# Swapping residues in a nanobody against the cfoA carrier domain

The target is the carrier domain of chalcone synthase cfoA from Aspergillus candidus.

Target sequence: NRHDTLLGLVRDEIAAVLGYQGQDMLPDQRLDDLGFDSFTSVMLTNRLRVLTGLSYLPVTLALDYDTTTALVEYLLPRI

Starting nanobody, numbered sequentially along the chain: QVQLQESGGGLVQAGGSLRLSCATSTHIPSDYVMAWFRQAPGKEREFVAVLVEKFDFIDYANSVKNRFTISRDNAKNTVYLQMNSLKPEDTAVYYCAAASLYAEKPGISGIDNWGQGTQVTVSS

Backbone model:
Amino acid sequence: NRHDTLLGLVRDEIAAVLGYQGQDMLPDQRLDDLGFDSFTSVMLTNRLRVLTGLSYLPVTLALDYDTTTALVEYLLPRI
Amino acid sequence: QVQLQESGGGLVQAGGSLRLSCATSTHIPSDYVMAWFRQAPGKEREFVAVLVEKFDFIDYANSVKNRFTISRDNAKNTVYLQMNSLKPEDTAVYYCAAASLYAEKPGISGIDNWGQGTQVTVSS
């Protein structure tokens, strides 16, 4: 289903930003607990913009929606 | 292709101020992420400040909020870090970095250009 597909894709982007495999990551773990800072959050938001084609995503998206689940819930109705 | 050169480091007493400069060899596009990082002895390099001109976005590590200010002067091709109310824990080598927002490699590994670093030492 679309939810599970997007969850997997967003998890992969988060793992890529952090430099380790995303399969060990739980979707409700907070990004800052995983080691994100404002720099990596900006980079993640940009990767999600490319992934989804949504050019209008705010630069603060991954700061404001700080779990995999929260990002998916934001993105899903917009794609 | 773009070269970064930090300057302005030195020895300063606690409570003092320094301004670091990061001169770039050419104009850096507004959709680049400009950042400062620092590395204290025996520690990993850590984020300090970020600026993305295209989005009017600036943010800081919690440890330096309200004491440090990042800015950019496009006429001089320079990024600054104004550091006020310095503390001994701010002692580190400070690095300027630039990364394209569209880099294939995310995070620190996606940074296109690093400067050589400038030492800041804050004495008590």

All structures and binding outcomes here come from computational prediction, and none has been measured.

## CDR2 and CDR3 beside the target's Val59, Asn46 and Arg47

The first step puts methionine in place of the binder's Phe55 (CDR2) and alanine in place of its Tyr102 (CDR3). Phe55 rests on the target's Val59, while Tyr102 only grazes the target's Asn46. If these swaps are made, binding is likely to be comparable, so the starting design remains the running best. Both contacts persist, which suggests neither ring is essential.

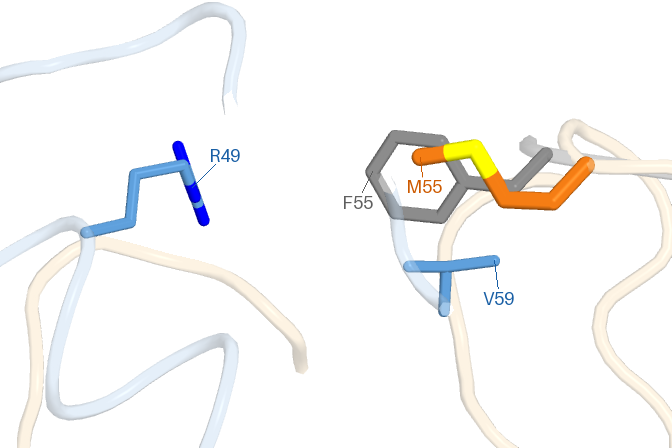
Methionine in place of Phe55 near the target's Arg49 and Val59, with the old side chain gray, the new one orange and target residues blue. Here and below, any dashes link polar atoms that lie close in one sampled model; the text goes by what most predictions agree on, which may be fewer bonds.

Next comes valine in place of the binder's Leu101, a CDR3 residue that leans on the target's Asn46 and hydrogen-bonds to it through the backbone. Carrying valine, the binder is predicted to be unchanged in binding. Both interactions survive, though the binder's Pro106 leaves the target's Arg47. Leucine's extra length apparently adds little.

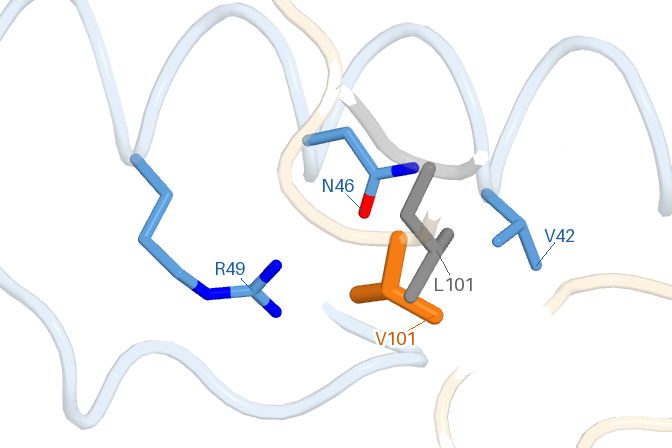
Valine in place of Leu101, with the target's Val42, Asn46 and Arg49.

Valine then goes in place of the binder's Ala103, which has no lasting contact with the target. This sequence is expected to bind about as tightly as the running best. Val103 just brushes the target's Asn46, and the target's Arg47 trades its contact with the binder's Pro106 for a backbone hydrogen bond with the binder's Lys105. Position 103 seems too peripheral for the added bulk to count.

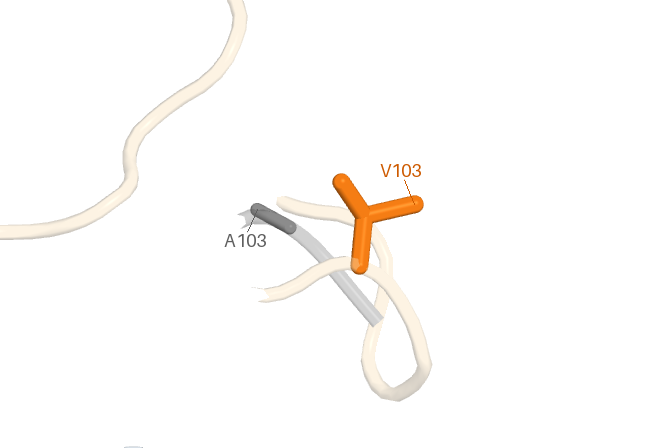
Valine in place of Ala103, with no target residue near enough to draw.

The binder's Gly107 skims the target's Val17, Phe39 and Met43. With proline in its place, predicted binding stays put. Pro107 and the binder's Val33 both settle against the target's Met43. Proline restricts the backbone and adds nonpolar surface, but neither brings an evident benefit here.

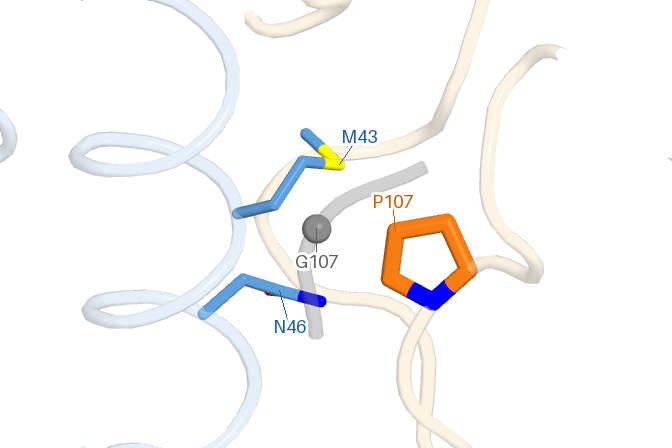
Proline in place of Gly107 near the target's Met43 and Asn46, with the old binder laid onto the new pose.

One position back, serine goes in place of the binder's Pro106, which lies against the target's Arg47. Judged against the running best, the modelled hold is neither firmer nor looser. Ser106 hydrogen-bonds to that arginine and touches the target's Met43, while the binder's Val33 and Val50 pick up the target's Met43 and Phe39, respectively. The polar contact may simply substitute for the proline's packing. None of the swaps so far is kept.

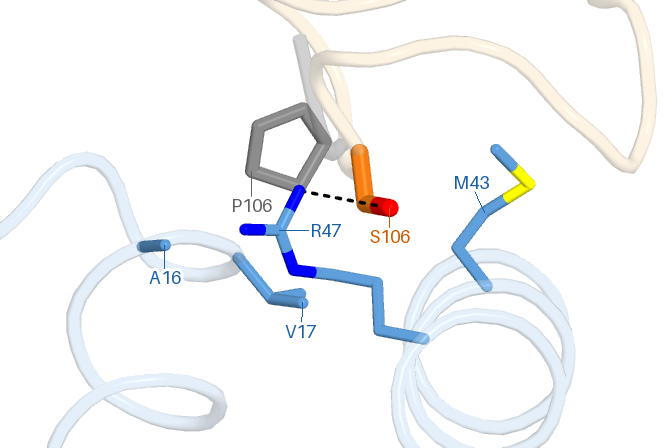
Serine in place of Pro106, with the target's Ala16, Val17, Met43 and Arg47.

## The nonpolar surfaces around the target's Val42 and Phe39

In CDR2, leucine goes in place of the binder's Phe57, whose ring sits against the target's Val42, Val59, Thr60 and Leu63. If this swap is made, binding is likely to be poorer, and Phe57 stays. Leu57 reaches the same residues only faintly. Being hydrophobic is apparently not enough, as this patch seems to need the ring's breadth.

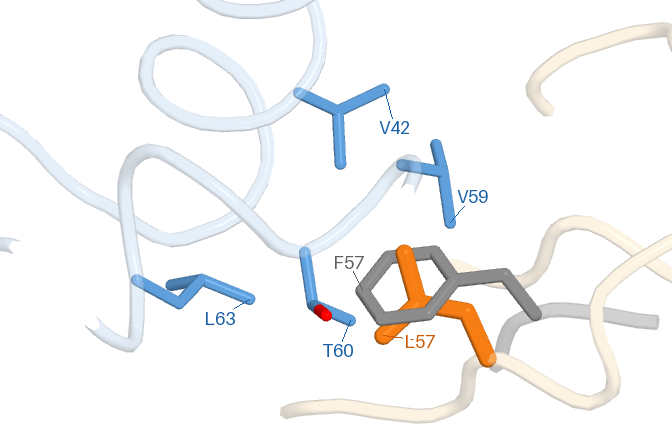
Leucine in place of Phe57, with the target's Val42, Val59, Thr60 and Leu63.

The following step pairs arginine in place of the binder's Val33 (CDR1) with leucine in place of its Ala99 (CDR3). Val33 presses on the target's Phe39, which Ala99 hardly reaches. Carrying both, the binder is predicted to be severely impaired in binding, and the pair is dropped. The variant has no reliable placement on the target, so its contacts can't be read. A buried charge or crowding around Phe39 could be responsible, but the two swaps can't be separated.

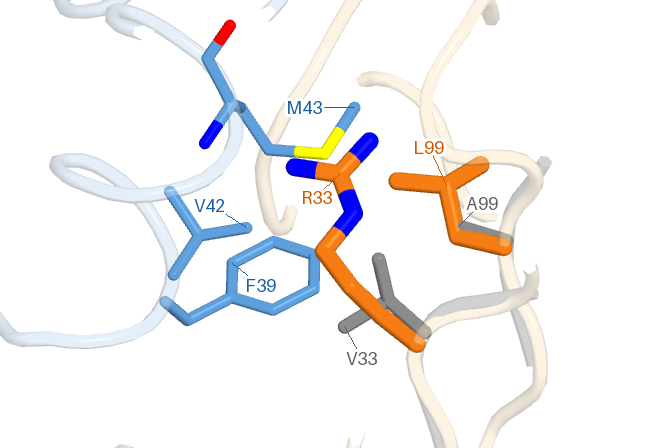
Arginine in place of Val33 and leucine in place of Ala99 near the target's Phe39, Val42 and Met43, with the variant laid onto the earlier pose.

## Between the target's Arg49 and Val59

Now tryptophan goes in place of the binder's Phe55, which touches the target's Val59, and asparagine in place of its Tyr102, in slight contact with the target's Asn46. The sequence containing both is predicted to bind more tightly and becomes the running best.

Trp55 stretches from the target's Val59 to its Val42, Asn46 and Arg49, and Asn102 hydrogen-bonds to Asn46. The binder's Val50 also gains the target's Phe39, while its Phe57 loses the target's Thr60. A broader ring and a matched pair of amides are both plausible contributors, and this step can't divide the credit.

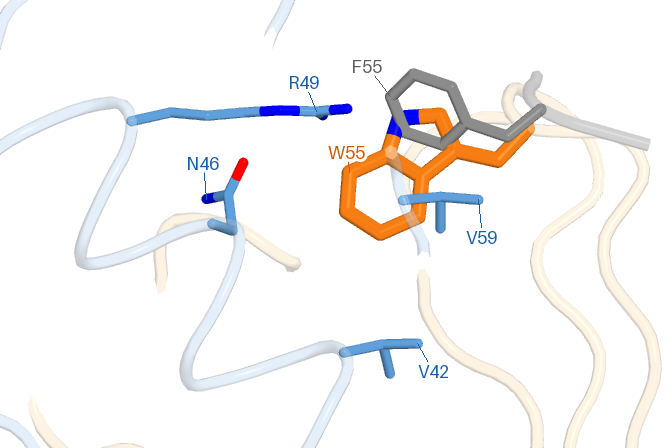
Tryptophan in place of Phe55, with the target's Val42, Asn46, Arg49 and Val59.

With tyrosine in place of that Trp55, which spans the target's Val42, Asn46, Arg49 and Val59, predicted binding holds level, so tryptophan stays. Tyr55 keeps the target's Arg49 and Val59 and adds a hydrogen bond to the arginine, and the binder's Phe57 regains the target's Thr60. The binder's Asn102 and Glu104 lose their hydrogen bonds to the target's Asn46 and Arg47. These gains and losses may roughly cancel.

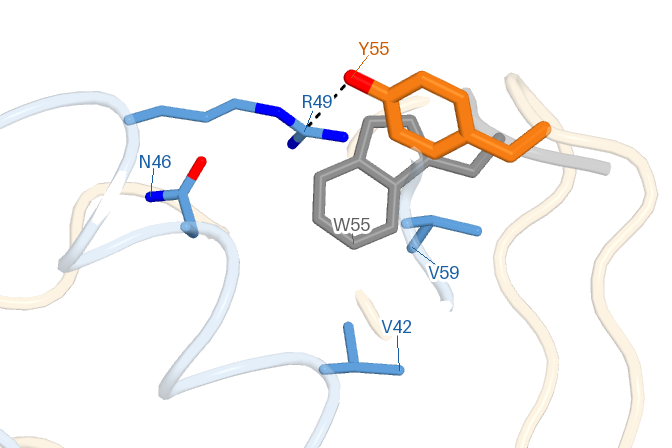
Tyrosine in place of Trp55, with the target's Val42, Asn46, Arg49 and Val59.

## CDR3 along the helix from the target's Phe39 to Asn46

Here the swap is valine in place of the binder's Ala99, which is at the edge of contact with the target's Phe39. Judged against the running best, the predicted hold is firmer, and Val99 is carried forward.

Val99 sits properly against the target's Phe39, and the binder's Val52 meets the target's Val42. Meanwhile the binder's Val50 and Ile111 lose Phe39, and its Glu104 loses a backbone hydrogen bond to the target's Arg47. Valine's two extra methyl groups probably fill a small gap beside the ring well enough to outweigh those losses.

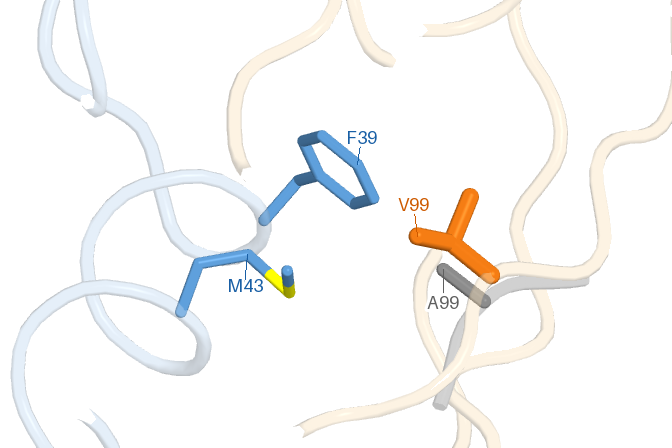
Valine in place of Ala99, with the target's Phe39 and Met43.

The binder's Ile108 lightly touches the target's Val17 and Phe39. If valine is put in its place, binding is likely to be comparable, and the swap is not kept. Val108 makes closer contact with the target's Phe39, and the binder's Val33 gains the target's Val42. Either branched side chain seems adequate here.

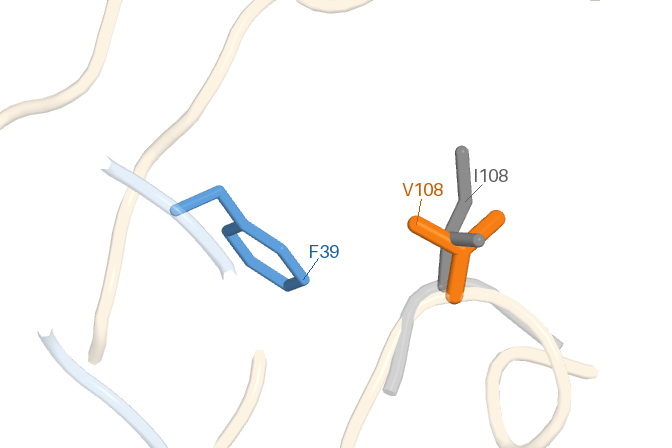
Valine in place of Ile108, with the target's Phe39.

Then comes alanine in place of the binder's Ser100, which grazes the target's Met43. Carrying alanine, the binder is expected to be unchanged in binding, so serine stays. The faint contact persists, while the binder's Asn102 loses its hydrogen bond to the target's Asn46. Neither that bond nor the serine hydroxyl appears essential.

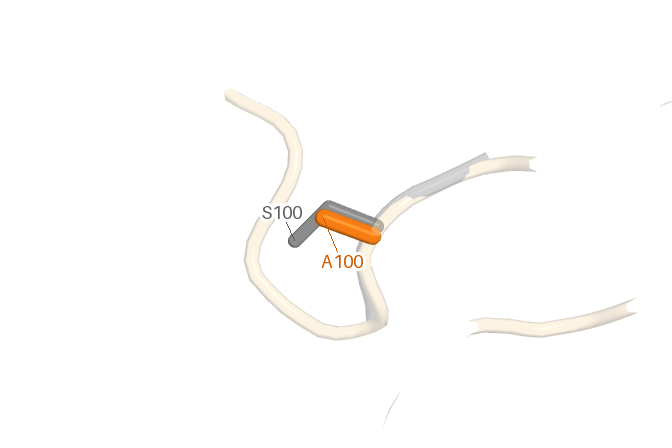
Alanine in place of Ser100, with no target residue near enough to draw.

Another paired step puts isoleucine in place of the binder's Val99, which rests on the target's Phe39, and methionine in place of its Leu101, which has packing and a backbone hydrogen bond with the target's Asn46. This sequence is predicted to bind far more loosely and is set aside.

Ile99 touches the target's Phe39 and Met43, and the binder's Ile111 regains Phe39. Met101 still lies on the target's Asn46, but its backbone bonds to the target's Arg49. The binder's Val50, Val52 and Asn102 lose the target's Ser38, Val42 and Asn46, respectively. Extra bulk may be disturbing the fit, though neither swap can be blamed individually.

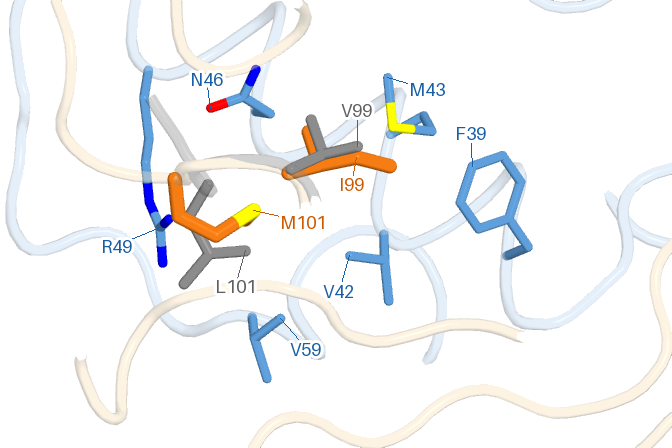
Isoleucine in place of Val99 and methionine in place of Leu101 near the target's Phe39, Val42, Met43, Asn46, Arg49 and Val59, with the old binder laid onto the new pose.

Next is serine alone in place of the binder's Leu101, with its packing and backbone bond at the target's Asn46. Predicted binding goes up, and this variant becomes the running best.

Ser101 scarcely contacts the target's Asn46, so its own contacts don't explain the gain. Elsewhere the binder's Val33, Val50 and Phe57 gain the target's Val42, Phe39 and Leu63, respectively. The binder's Val52 and Trp55 leave the target's Val42, and Trp55 also leaves Asn46. A small polar residue may let the nonpolar core seat better, something the earlier valine apparently does not achieve.

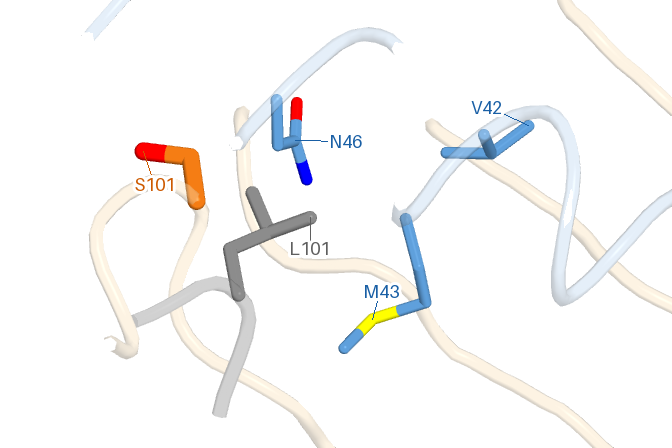
Serine in place of Leu101, with the target's Val42, Met43 and Asn46.

## CDR2 against the target's Val59 loop

The binder's Trp55 now lies against the target's Arg49, Pro58 and Val59. With glutamate in its place, the modelled hold is neither firmer nor looser than the running best's, and tryptophan is retained. Glu55 forms a salt bridge with the target's Arg49 and still touches Val59. Charge pairing seems to make up for the lost ring.

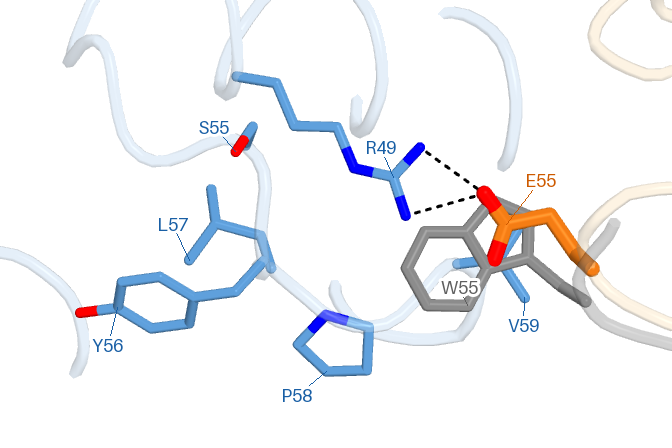
Glutamate in place of Trp55, with the target's Arg49, Ser55, Tyr56, Leu57, Pro58 and Val59.

Serine then goes in place of the binder's Phe57, which covers the target's Val42, Val59, Thr60 and Leu63. If this swap is made, binding is likely to be much poorer, so it is dropped. Ser57 keeps only Val59 from that patch and hydrogen-bonds to the target's Arg49. The binder shifts, and its Val33, Phe47 and Val50 lose the target's Val42, Asp37 and Ser38, respectively. New contacts along the target's helix don't compensate, suggesting that the ring anchors the whole pose.

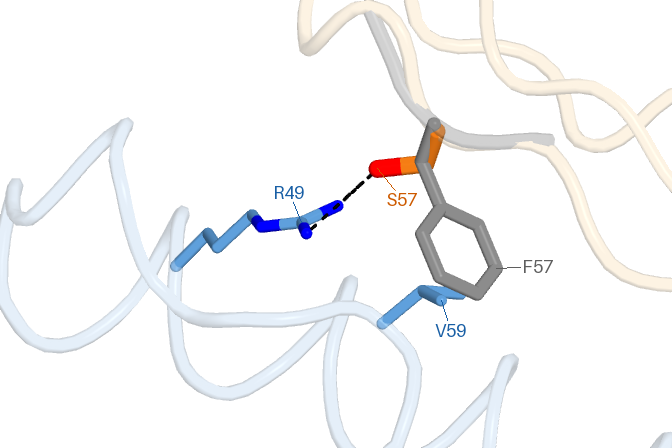
Serine in place of Phe57 near the target's Arg49 and Val59, with the old binder laid onto the new pose.

Isoleucine is also tried in place of the binder's Phe57, over the same nonpolar patch. Carrying it, the binder is predicted to be greatly impaired in binding, and Phe57 remains. Ile57 touches the target's Val42, Arg49 and Val59 but misses Thr60 and Leu63. The pose moves again, taking the binder's Val33 off the target's Phe39 and Val42 and its Phe47 off the target's Asp37, despite new hydrogen bonds to the target's Asn46. As with leucine, an aliphatic chain seems unable to stand in for the flat ring.

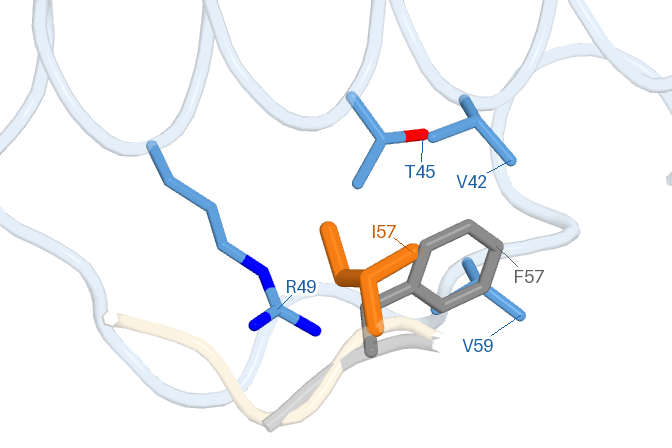
Isoleucine in place of Phe57 near the target's Val42, Thr45, Arg49 and Val59, with the old binder laid onto the new pose.

## CDR3 at the target's Arg47

This step puts arginine in place of the binder's Glu104, whose backbone hydrogen-bonds to the target's Arg47. The sequence is expected to bind with unchanged tightness, so glutamate stays. The bond survives, and the binder's Gly107 adds a backbone-to-backbone bond with the target's Val17. Reversing the charge probably matters little because the contact runs through the main chain.

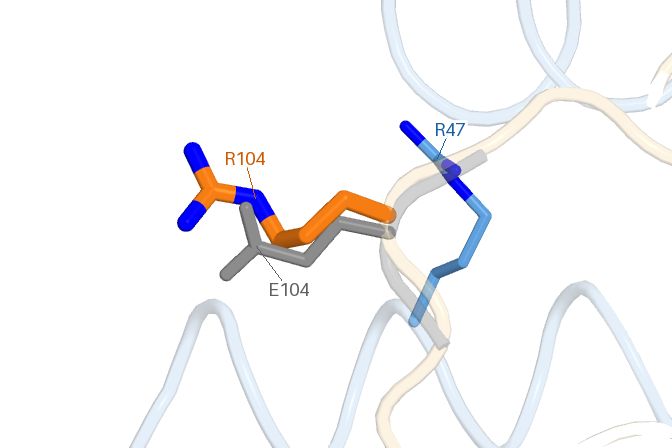
Arginine in place of Glu104, with the target's Arg47.

## The whole interface

The best design overall carries Trp55, Val99, Ser101 and Asn102. It is predicted to bind far better than the start, and its interface is modelled with confidence.

Final sequence: QVQLQESGGGLVQAGGSLRLSCATSTHIPSDYVMAWFRQAPGKEREFVAVLVEKWDFIDYANSVKNRFTISRDNAKNTVYLQMNSLKPEDTAVYYCAAVSSNAEKPGISGIDNWGQGTQVTVSS

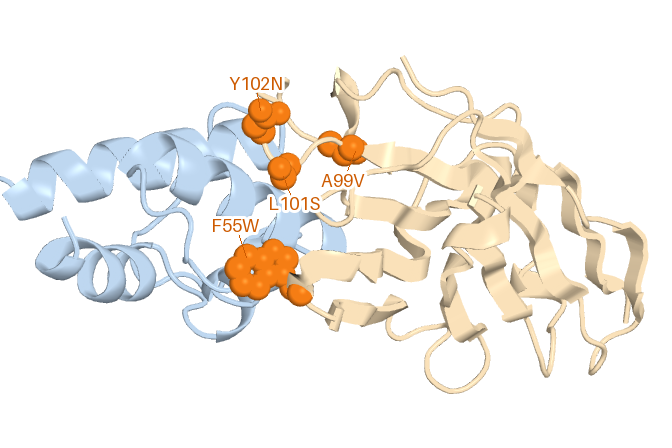
The final complex, with the target pale blue, the binder pale orange and the side chains that differ from the start as orange spheres.

The predictions favor a snug nonpolar enclosure for the target's Phe39, formed by the binder's Val33, Ala35, Phe37, Phe47, Val50, Val99 and Ile111. Valine suits position 99 better than alanine. Beside this cluster, the binder's Asp59 hydrogen-bonds to the target's Ser38, though that bond is never tested by a swap.

They also favor phenylalanine at binder position 57, covering the target's Val42, Val59, Thr60 and Leu63. Position 55 is more forgiving: tryptophan, tyrosine and glutamate fare alike, each engaging the target's Arg49 while touching Val59. Near the target's Asn46, serine is preferred to leucine at binder position 101, and Asn102 is part of a favorable pair with Trp55. The swaps tried at binder positions 100, 103, 104 and 106 to 108 make little predicted difference.

What the predictions disfavor is replacing the binder's Phe57 with an aliphatic or small polar residue. They also go strongly against Arg33 with Leu99 and Ile99 with Met101, both of which add bulk to the binder where it faces the target's Phe39 helix.